# Reshaping a nanobody's grip on a DUF982 domain

The target is a DUF982 domain-containing protein from Neorhizobium, and the binder is a nanobody. Residues are numbered sequentially along each chain.

Target sequence: MFDILGTTTFKPVTIKLRGQARYDVVRDAHEALKLLALEWPIESSPAASEATRLCLRLLNDDAEPNDVRQAFVVAAKEAFAQVEA

Starting nanobody sequence: QVKLQQSGGGLVQPGGSLRLSCAASESFFRPHTMGWYRQAPGNQRELVATITSGGSTNYADSVKGRFTISRDNAKNTVYLQMNNLEPGDTAVYYCNLSAKLLEGSTLQYWGQGTQVTVSS

A model of the two together, with the target as the first chain:
């Protein structure tokens, strides 16, 4: 397992997914991918797919962290999550 | 992070049985697959058995009829019952949880591994 250049982090995003009592603080692409793949409250979302794609690119050091963060925020809003960016 | 806590394993004589367990630190309602892979020294890690969140199973040909994978959704745990063990089953067994991301990509988590040794 290799992180080229090593960073998968971005400015934290605090979200509350619909149907959850807890807030999640998302600090990196791995945390975002976990939510997108295993806990996302809606099926087949264009914004969620784009956020997933950008997270994967960030893991390969092929995306700007702020762009990935914004894509995740857009996906969370599309899923009707409460977002404290 | 999703943690996969493995238990079971050890030393057993040929023909014996072992049961492996793997508990996930969280429950997930979206589609995912859990299972076991194994790796003997000098070999690539190979699939042993998988079970989907929907209950569908898949087995490597080398273990069909001898190994049974099952899951307890209430405990977020999968089990591998290994019967009629052979020396060729000797390996480190790794629990895996995987979820589809995009075409050609999967999110995966791995357990710490447990040694199974089948020796006369």
């Amino acid at each position: 397992m290799f992180d080229i250049l090593g960073t998968t982090t971005f400015k934290p995003v605090t979200i509350k997914l619909r149907g959850q009592a807890r807030y999640d603080v998302v600090r990196d692409a791995h945390e975002a991918l976990k939510l997108l793949a295993l806990e996302w409250p809606i099926e087949s979302s264009p914004a969620a797919s784009e956020a997933t794609r950008l997270c994967l690119r960030l893991l390969n050091d092929d995306a700007e962290p702020n762009d990935v963060r914004q894509a995740f925020v857009v996906a969370a809003k599309e899923a009707f999550a409460q977002v404290e960016a | 992070q999703v943690k996969l806590q493995q238990s079971g394993g050890g030393l057993v004589q040929p023909g014996g049985s072992l049961r492996l367990s793997c508990a996930a630190s969280e429950s997930f309602f979206r589609p995912h697959t859990m299972g076991w892979y194994r790796q003997a020294p000098g070999n690539q890690r190979e699939l042993v058995a998988t079970i989907t969140s929907g209950g569908s199973t898949n087995y490597a040909d080398s273990v069909k009829g001898r190994f049974t994978i099952s899951r307890d959704n209430a405990k977020n745990t999968v089990y591998l019952q290994m019967n009629n063990l052979e020396p060729g089953d000797t390996a480190v067994y790794y629990c895996n949880l995987s979820a589809k991301l995009l075409e050609g990509s999967t999110l995966q988590y791995w357990g710490q591994g447990t040694q199974v040794t089948v020796s006369s």

The structures and every effect on binding described here are computed predictions, not laboratory measurements.

## F28L/H32M

Two CDR1 residues change. In the parent sequence, Phe28 lies against the target's Leu38 and Glu39, and His32 rests on Leu38. What happens when both aromatic rings give way to flexible aliphatic chains?

Result: The pair is computed to be strongly unfavorable, and the parent sequence stays. The model no longer settles on a trustworthy placement, so there are no new contacts to read. Losing two flat rings beside Leu38 may be the cause, though the swaps are not separated.

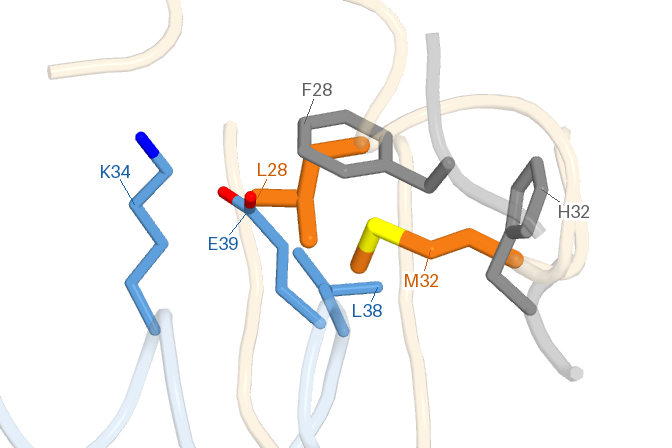
F28L/H32M laid onto the earlier pose, near the target's Lys34, Leu38 and Glu39; old side chains are gray, new ones orange and target residues blue. Only one of the repeated predictions is pictured each time, with dashes for its possible hydrogen bonds; a bond that most other predictions lack is treated as absent in the text.

## P31K/H32Y

His32 again gives up its place on the target's Leu38, this time to a larger aromatic ring. Beside it in CDR1, Pro31, which has no steady contact with the target, becomes a charged lysine. Does the mutant gain?

Result: No; it is computed to be strongly unfavorable, and neither swap is kept. The predicted complex loses its definition. Tyrosine keeps the aromatic character at position 32, so Lys31 is a natural suspect, but this mutant alone cannot settle that.

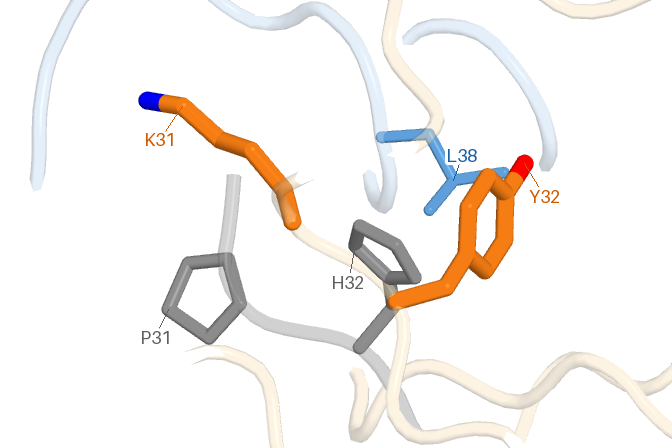
P31K/H32Y laid onto the earlier pose, near the target's Leu38.

## F28W/H32M/L101K

Here Phe28 becomes a bigger aromatic and His32 becomes methionine; both touch Leu38 in the parent sequence. In CDR3, Leu101, which sits among the target's Leu33, Thr52 and Leu56, becomes lysine. Can the interface absorb all three?

Result: Apparently not. The mutant is computed to be strongly unfavorable, with no dependable pose, and the parent sequence is unchanged. A likely contributor is Lys101, since a positive charge suits a greasy spot between two leucines poorly, but the other swaps may share the blame.

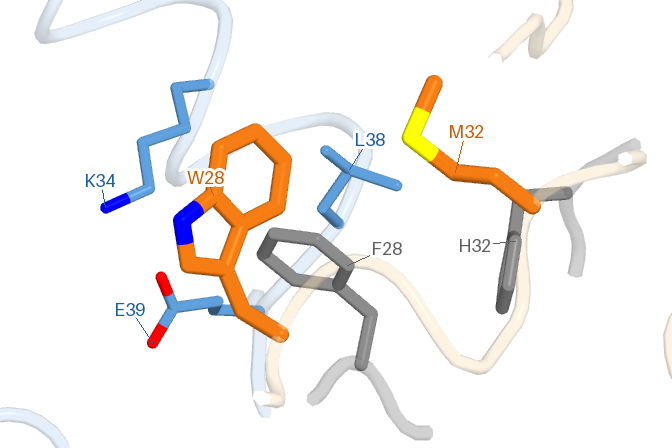
F28W/H32M, from the triple mutant, laid onto the earlier pose near the target's Lys34, Leu38 and Glu39.

## L102G/Y109T

Both positions are in CDR3. Leu102 packs against the target's Thr52, while Tyr109 makes only marginal contact with Lys34 and Leu38. How much do these side chains matter?

Result: Trimming them is computed to be strongly unfavorable, so both original residues remain. The binding mode becomes uncertain. Glycine has no side chain to cover Thr52, and threonine is much smaller than tyrosine; lost surface is a reasonable guess, without showing which loss matters more.

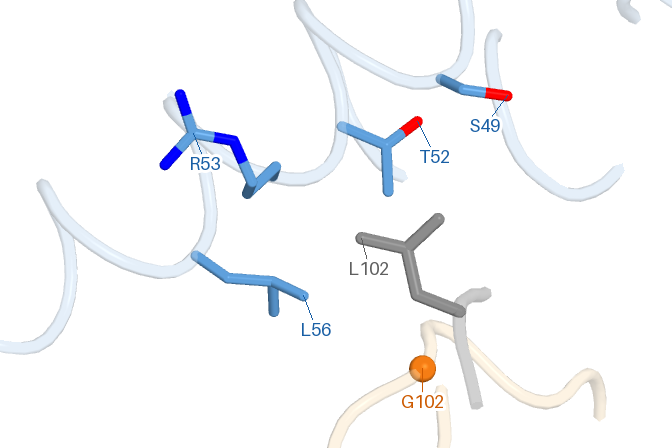
L102G near the target's Ser49, Thr52, Arg53 and Leu56.

## P31K

Now the proline swap stands alone. Pro31 in CDR1 has no steady target contact to lose. Is lysine harmless here?

Result: It is computed to be strongly unfavorable even by itself, and Pro31 stays. The model cannot place the mutant with confidence. Contacts do not explain this; one possibility is that the loop relies on proline's rigidity.

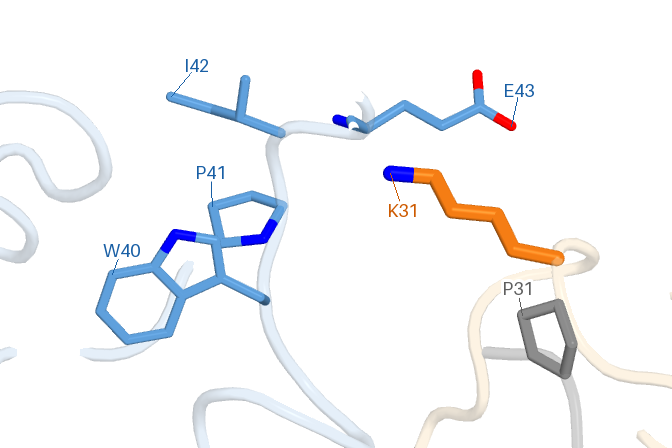
P31K near the target's Trp40, Pro41, Ile42 and Glu43.

## S105E

Ser105 in CDR3 only grazes the target's Leu56. Would a longer, negatively charged side chain do more?

Result: This single swap is computed to be favorable, and Glu105 joins the parent sequence. It now packs against Leu56. The probable reason is size: glutamate offers more side chain to lay against the leucine than serine does. No salt bridge appears, so its charge has no visible partner.

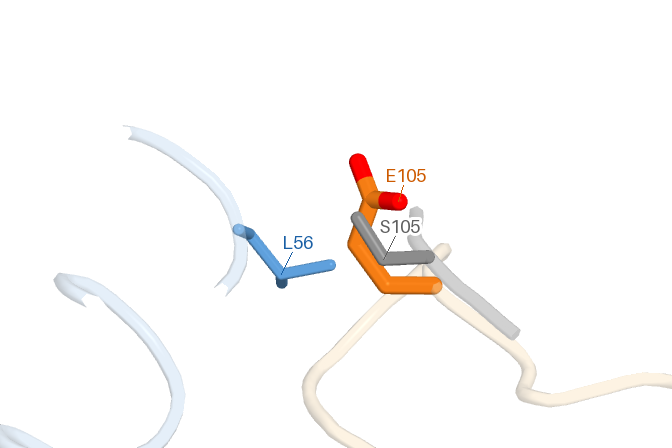
S105E near the target's Leu56.

## A99G/L101F

Two CDR3 contacts change together. Ala99 rests on the target's Leu38, and Leu101 fills the space by Leu33, Thr52 and Leu56. What if the first shrinks and the second becomes a bulky aromatic?

Result: The combination is computed to be strongly unfavorable, and the parent sequence carries on. No reliable pose emerges. Phenylalanine is still hydrophobic, so greasiness alone may not satisfy position 101; its size or shape could be at fault, as could the loss of Ala99's methyl group.

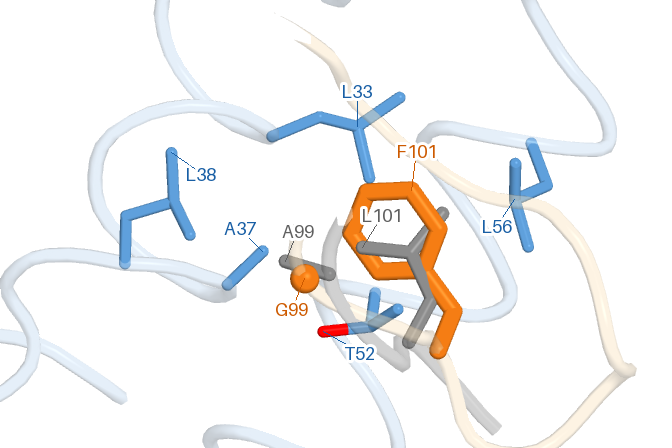
A99G/L101F near the target's Leu33, Ala37, Leu38, Thr52 and Leu56.

## F28H/Y109V

Phe28 in CDR1 covers the target's Leu38 and Glu39; Tyr109 in CDR3 brushes Lys34 and Leu38. Would a more polar ring and a small aliphatic residue serve as well?

Result: The mutant is computed to be strongly unfavorable, and both swaps are dropped. Its pose cannot be trusted. Histidine is smaller and more polar than phenylalanine, which may weaken the cover over Leu38, but the valine's share is unknown.

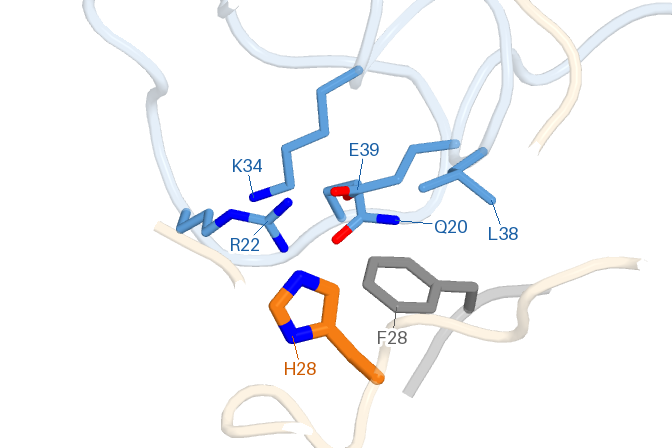
F28H laid onto the earlier pose, near the target's Gln20, Arg22, Lys34, Leu38 and Glu39.

## P31K, with Glu105 in place

The same lone CDR1 swap returns, now in a parent sequence that carries Glu105. Pro31 still has no steady contact with the target. Does the new background rescue lysine?

Result: The swap is again computed to be strongly unfavorable, so proline remains. The arrangement is once more ill-defined, and the contacts still offer no explanation.

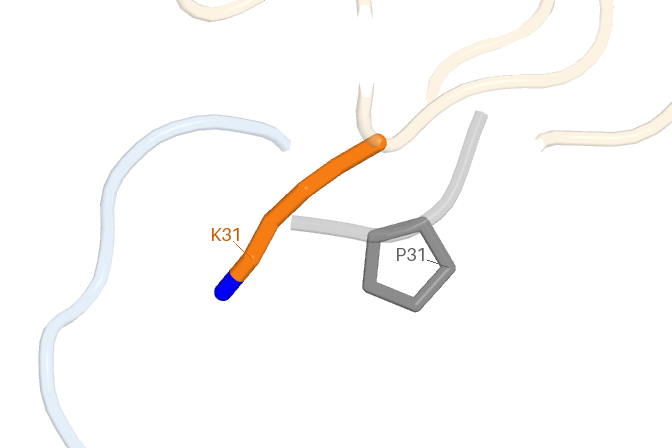
P31K laid onto the earlier pose, with no target residue close enough to be drawn.

## R30M/A99M/L101I

Arg30 in CDR1 packs against the target's Ala37, Leu38, Glu39 and Trp40. Its side chain hydrogen-bonds to the backbone of Trp40, and its own backbone bonds with that of Leu38. In CDR3, Ala99 meets Leu38, and Leu101 meets Leu33, Thr52 and Leu56. Can three hydrophobic residues take over?

Result: The trio is computed to be strongly unfavorable, and the parent sequence is retained. The predicted docking falls apart. Methionine cannot supply arginine's charge or side-chain hydrogen bonds, a plausible loss at position 30, though the other two swaps cannot be cleared.

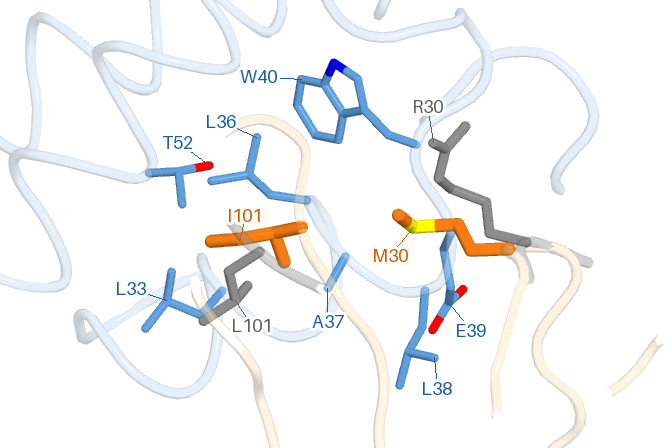
R30M/L101I laid onto the earlier pose, near the target's Leu33, Leu36, Ala37, Leu38, Glu39, Trp40 and Thr52.

## E26N/F28D/E105I

In CDR1, Glu26 forms a salt bridge with the target's Lys34, although it also sits near the like-charged Glu39, and Phe28 packs on Leu38 and Glu39. In CDR3, Glu105 lies on Leu56. What follows from a neutral residue, an acid and a greasy one in their places?

Result: The mutant is computed to be strongly unfavorable, and none of it is kept. No clear pose remains. Asparagine cannot keep the salt bridge, and Asp28 puts negative charge near Glu39; either could hurt, and the mutant does not distinguish them.

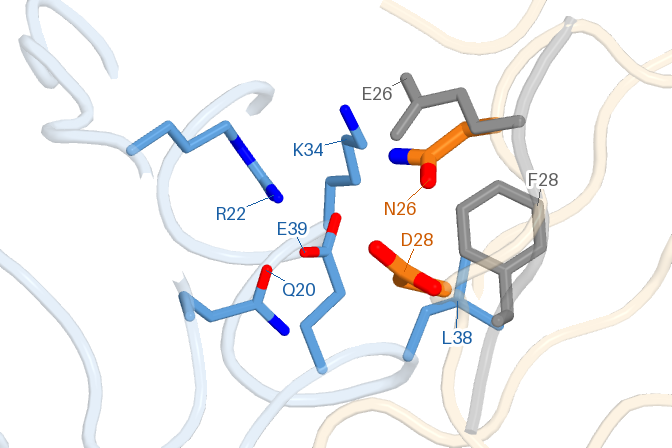
E26N/F28D laid onto the earlier pose, near the target's Gln20, Arg22, Lys34, Leu38 and Glu39.

## K100H/L101F

Lys100 in CDR3 just grazes the target's Ala37, while its neighbor Leu101 packs on Leu33, Thr52 and Leu56. Do two ring-bearing residues improve the loop?

Result: They are computed to be strongly unfavorable, leaving the parent sequence as it was. The model loses confidence in the complex. Phe101 has now appeared in two failing pairs, consistent with a poor fit at that spot, but never alone.

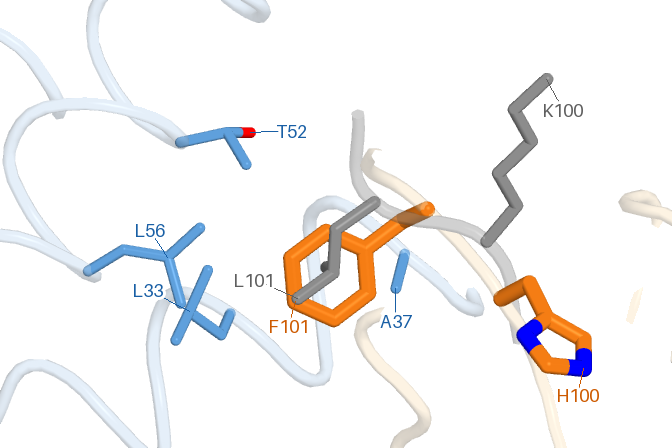
K100H/L101F near the target's Leu33, Ala37, Thr52 and Leu56.

## F29R/G54D

Phe29 in CDR1 packs on the target's Glu39, Trp40 and Pro41. Gly54 in CDR2 has no steady contact. What might arginine and aspartate bring?

Result: The pair is computed to be favorable, and both swaps enter the parent sequence. Arg29's side chain hydrogen-bonds to the backbone of Arg18 and Glu39, and its backbone bonds with that of Leu38. It also packs on Gln20, Glu39 and Pro41, while Phe28 loses its contact with Glu39. Arginine's polar, positive side chain probably suits this mixed surface; Asp54 still touches nothing steadily, so any role it has is unseen.

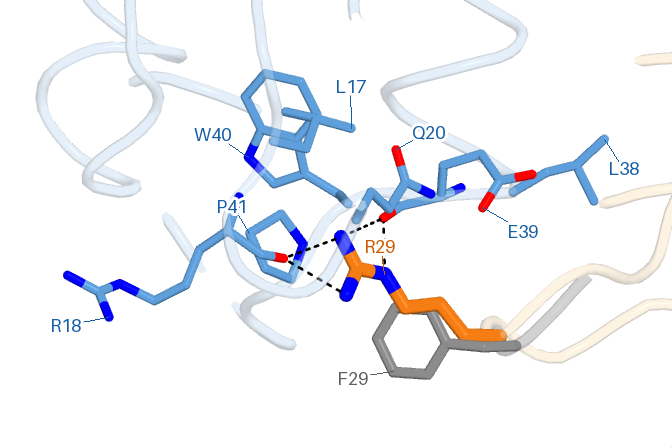
F29R near the target's Leu17, Arg18, Gln20, Leu38, Glu39, Trp40 and Pro41.

## F28H/L102K/Y109R

Phe28 now packs on the target's Leu38 alone. In CDR3, Leu102 covers Thr52 and Arg53, and Tyr109 lightly touches His30, Lys34 and Leu38. Will more polar replacements hold?

Result: They are computed to be strongly unfavorable, and the parent sequence stands. The pose turns unreliable. Lys102 would face the target's Arg53, and Arg109 its Lys34, so repulsion between positive charges is a fair suspicion.

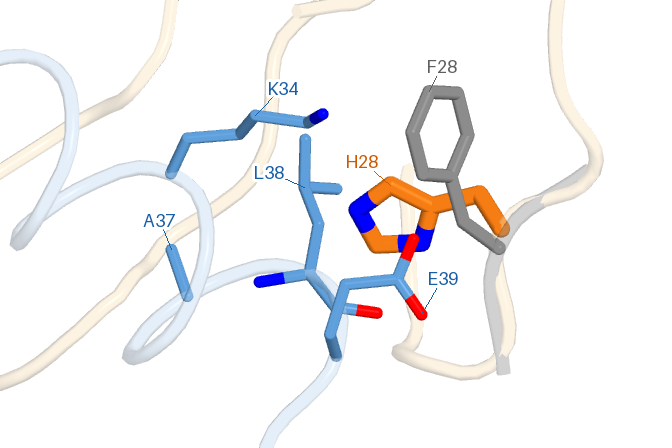
F28H laid onto the earlier pose, near the target's Lys34, Ala37, Leu38 and Glu39.

## F28Y/H32Y/L102V

Phe28 and His32 in CDR1 both pack on the target's Leu38, and Leu102 in CDR3 packs on Thr52 and Arg53. What do two tyrosines and a slimmer aliphatic residue do?

Result: The trio is computed to be favorable, and all three swaps are carried forward. Both tyrosines stay on Leu38. Val102 keeps Thr52 and Arg53 and adds Ser49, while the unchanged Glu103 gains a salt bridge with Arg53. Retained aromatic cover plus this new charge pairing may explain the gain, but no single swap can claim it.

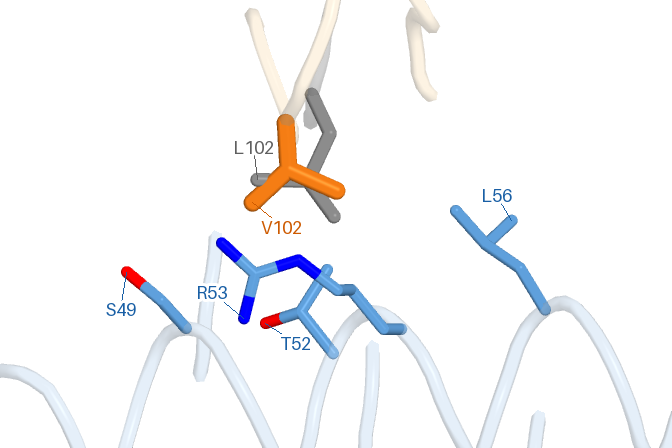
L102V near the target's Ser49, Thr52, Arg53 and Leu56.

## R29F/V102L

Both positions return to their starting residues. Arg29 holds the backbone of the target's Arg18 and Glu39 through its side chain, bonds backbone to backbone with Leu38, and packs on Gln20, Glu39 and Pro41. Val102 packs on Ser49, Thr52 and Arg53. Can the improved parent sequence spare them?

Result: The reversal is computed to be strongly unfavorable, so Arg29 and Val102 stay. No firm pose survives. Phenylalanine cannot replace arginine's side-chain hydrogen bonds, a likely part of the cost, though leucine's effect is not isolated.

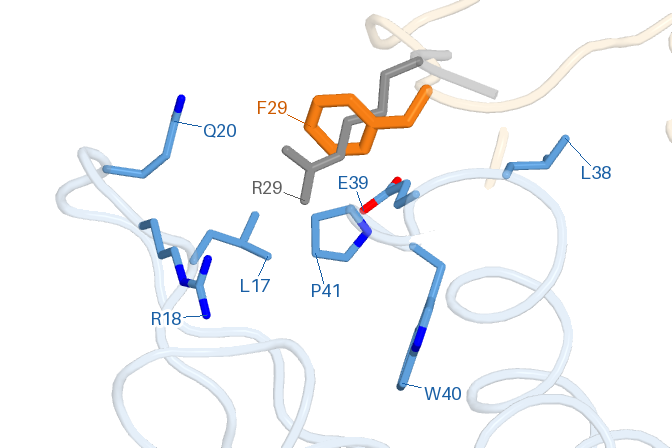
R29F near the target's Leu17, Arg18, Gln20, Leu38, Glu39, Trp40 and Pro41.

## Y28L/E103D

Tyr28 in CDR1 lies on the target's Leu38, and Glu103 in CDR3 pairs with Arg53. Do a nonaromatic residue and a shorter acid suffice?

Result: The mutant is computed to be strongly unfavorable, and the parent sequence is kept. Its placement is no longer clear. Leucine removes the ring, and aspartate, though still negative, has a shorter reach toward Arg53; either may matter.

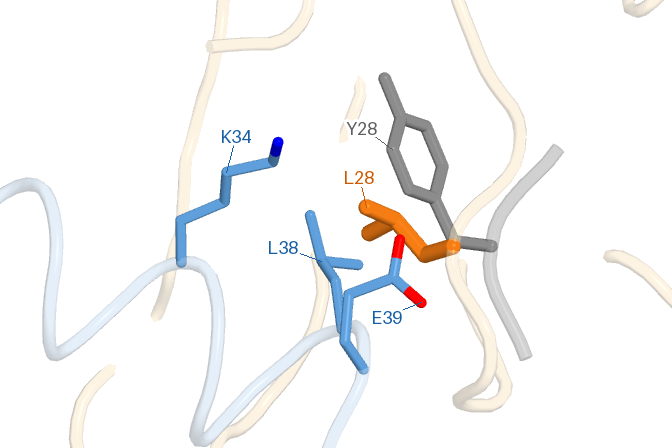
Y28L laid onto the earlier pose, near the target's Lys34, Leu38 and Glu39.

## The final design

The best design carries F28Y, F29R, H32Y, G54D, L102V and S105E. Together they are computed to be strongly favorable relative to the starting sequence, with a confidently predicted interface.

Final nanobody sequence: QVKLQQSGGGLVQPGGSLRLSCAASESYRRPYTMGWYRQAPGNQRELVATITSDGSTNYADSVKGRFTISRDNAKNTVYLQMNNLEPGDTAVYYCNLSAKLVEGETLQYWGQGTQVTVSS

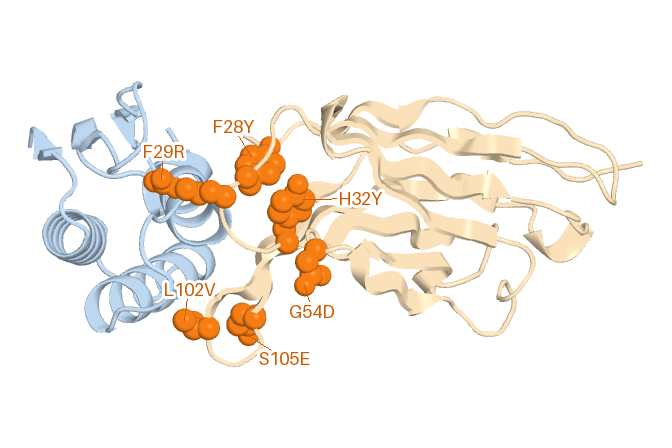
The whole final complex, with the target pale blue, the binder pale orange and the side chains that differ from the start shown as orange spheres.

## What this target wants from a binder

The predictions favor a CDR1 that lays aromatic rings on the target's Leu38. Tyrosine at 28 and 32 belongs to the best design, whereas leucine, tryptophan, histidine and aspartate at 28, and methionine at 32, appear only in failing combinations. Arginine suits position 29, where it can reach the target's backbone, and Arg30 and Glu26 are best left to their polar contacts. Pro31 should stay: lysine fails there even alone.

In CDR3, the predictions favor leucine at 101, between the target's Leu33 and Leu56; lysine, phenylalanine and isoleucine all occur in failures, though never alone. A compact aliphatic such as valine fits at 102, glutamate at 103 can pair with Arg53, and glutamate at 105, the one gain tested singly, covers Leu56. Ala99 and Tyr109 are safer unchanged. The main things to avoid are positive charge near Lys34 and Arg53, and the loss of the rings over Leu38. Most of these lessons come from combined swaps, so they remain leads to test one at a time.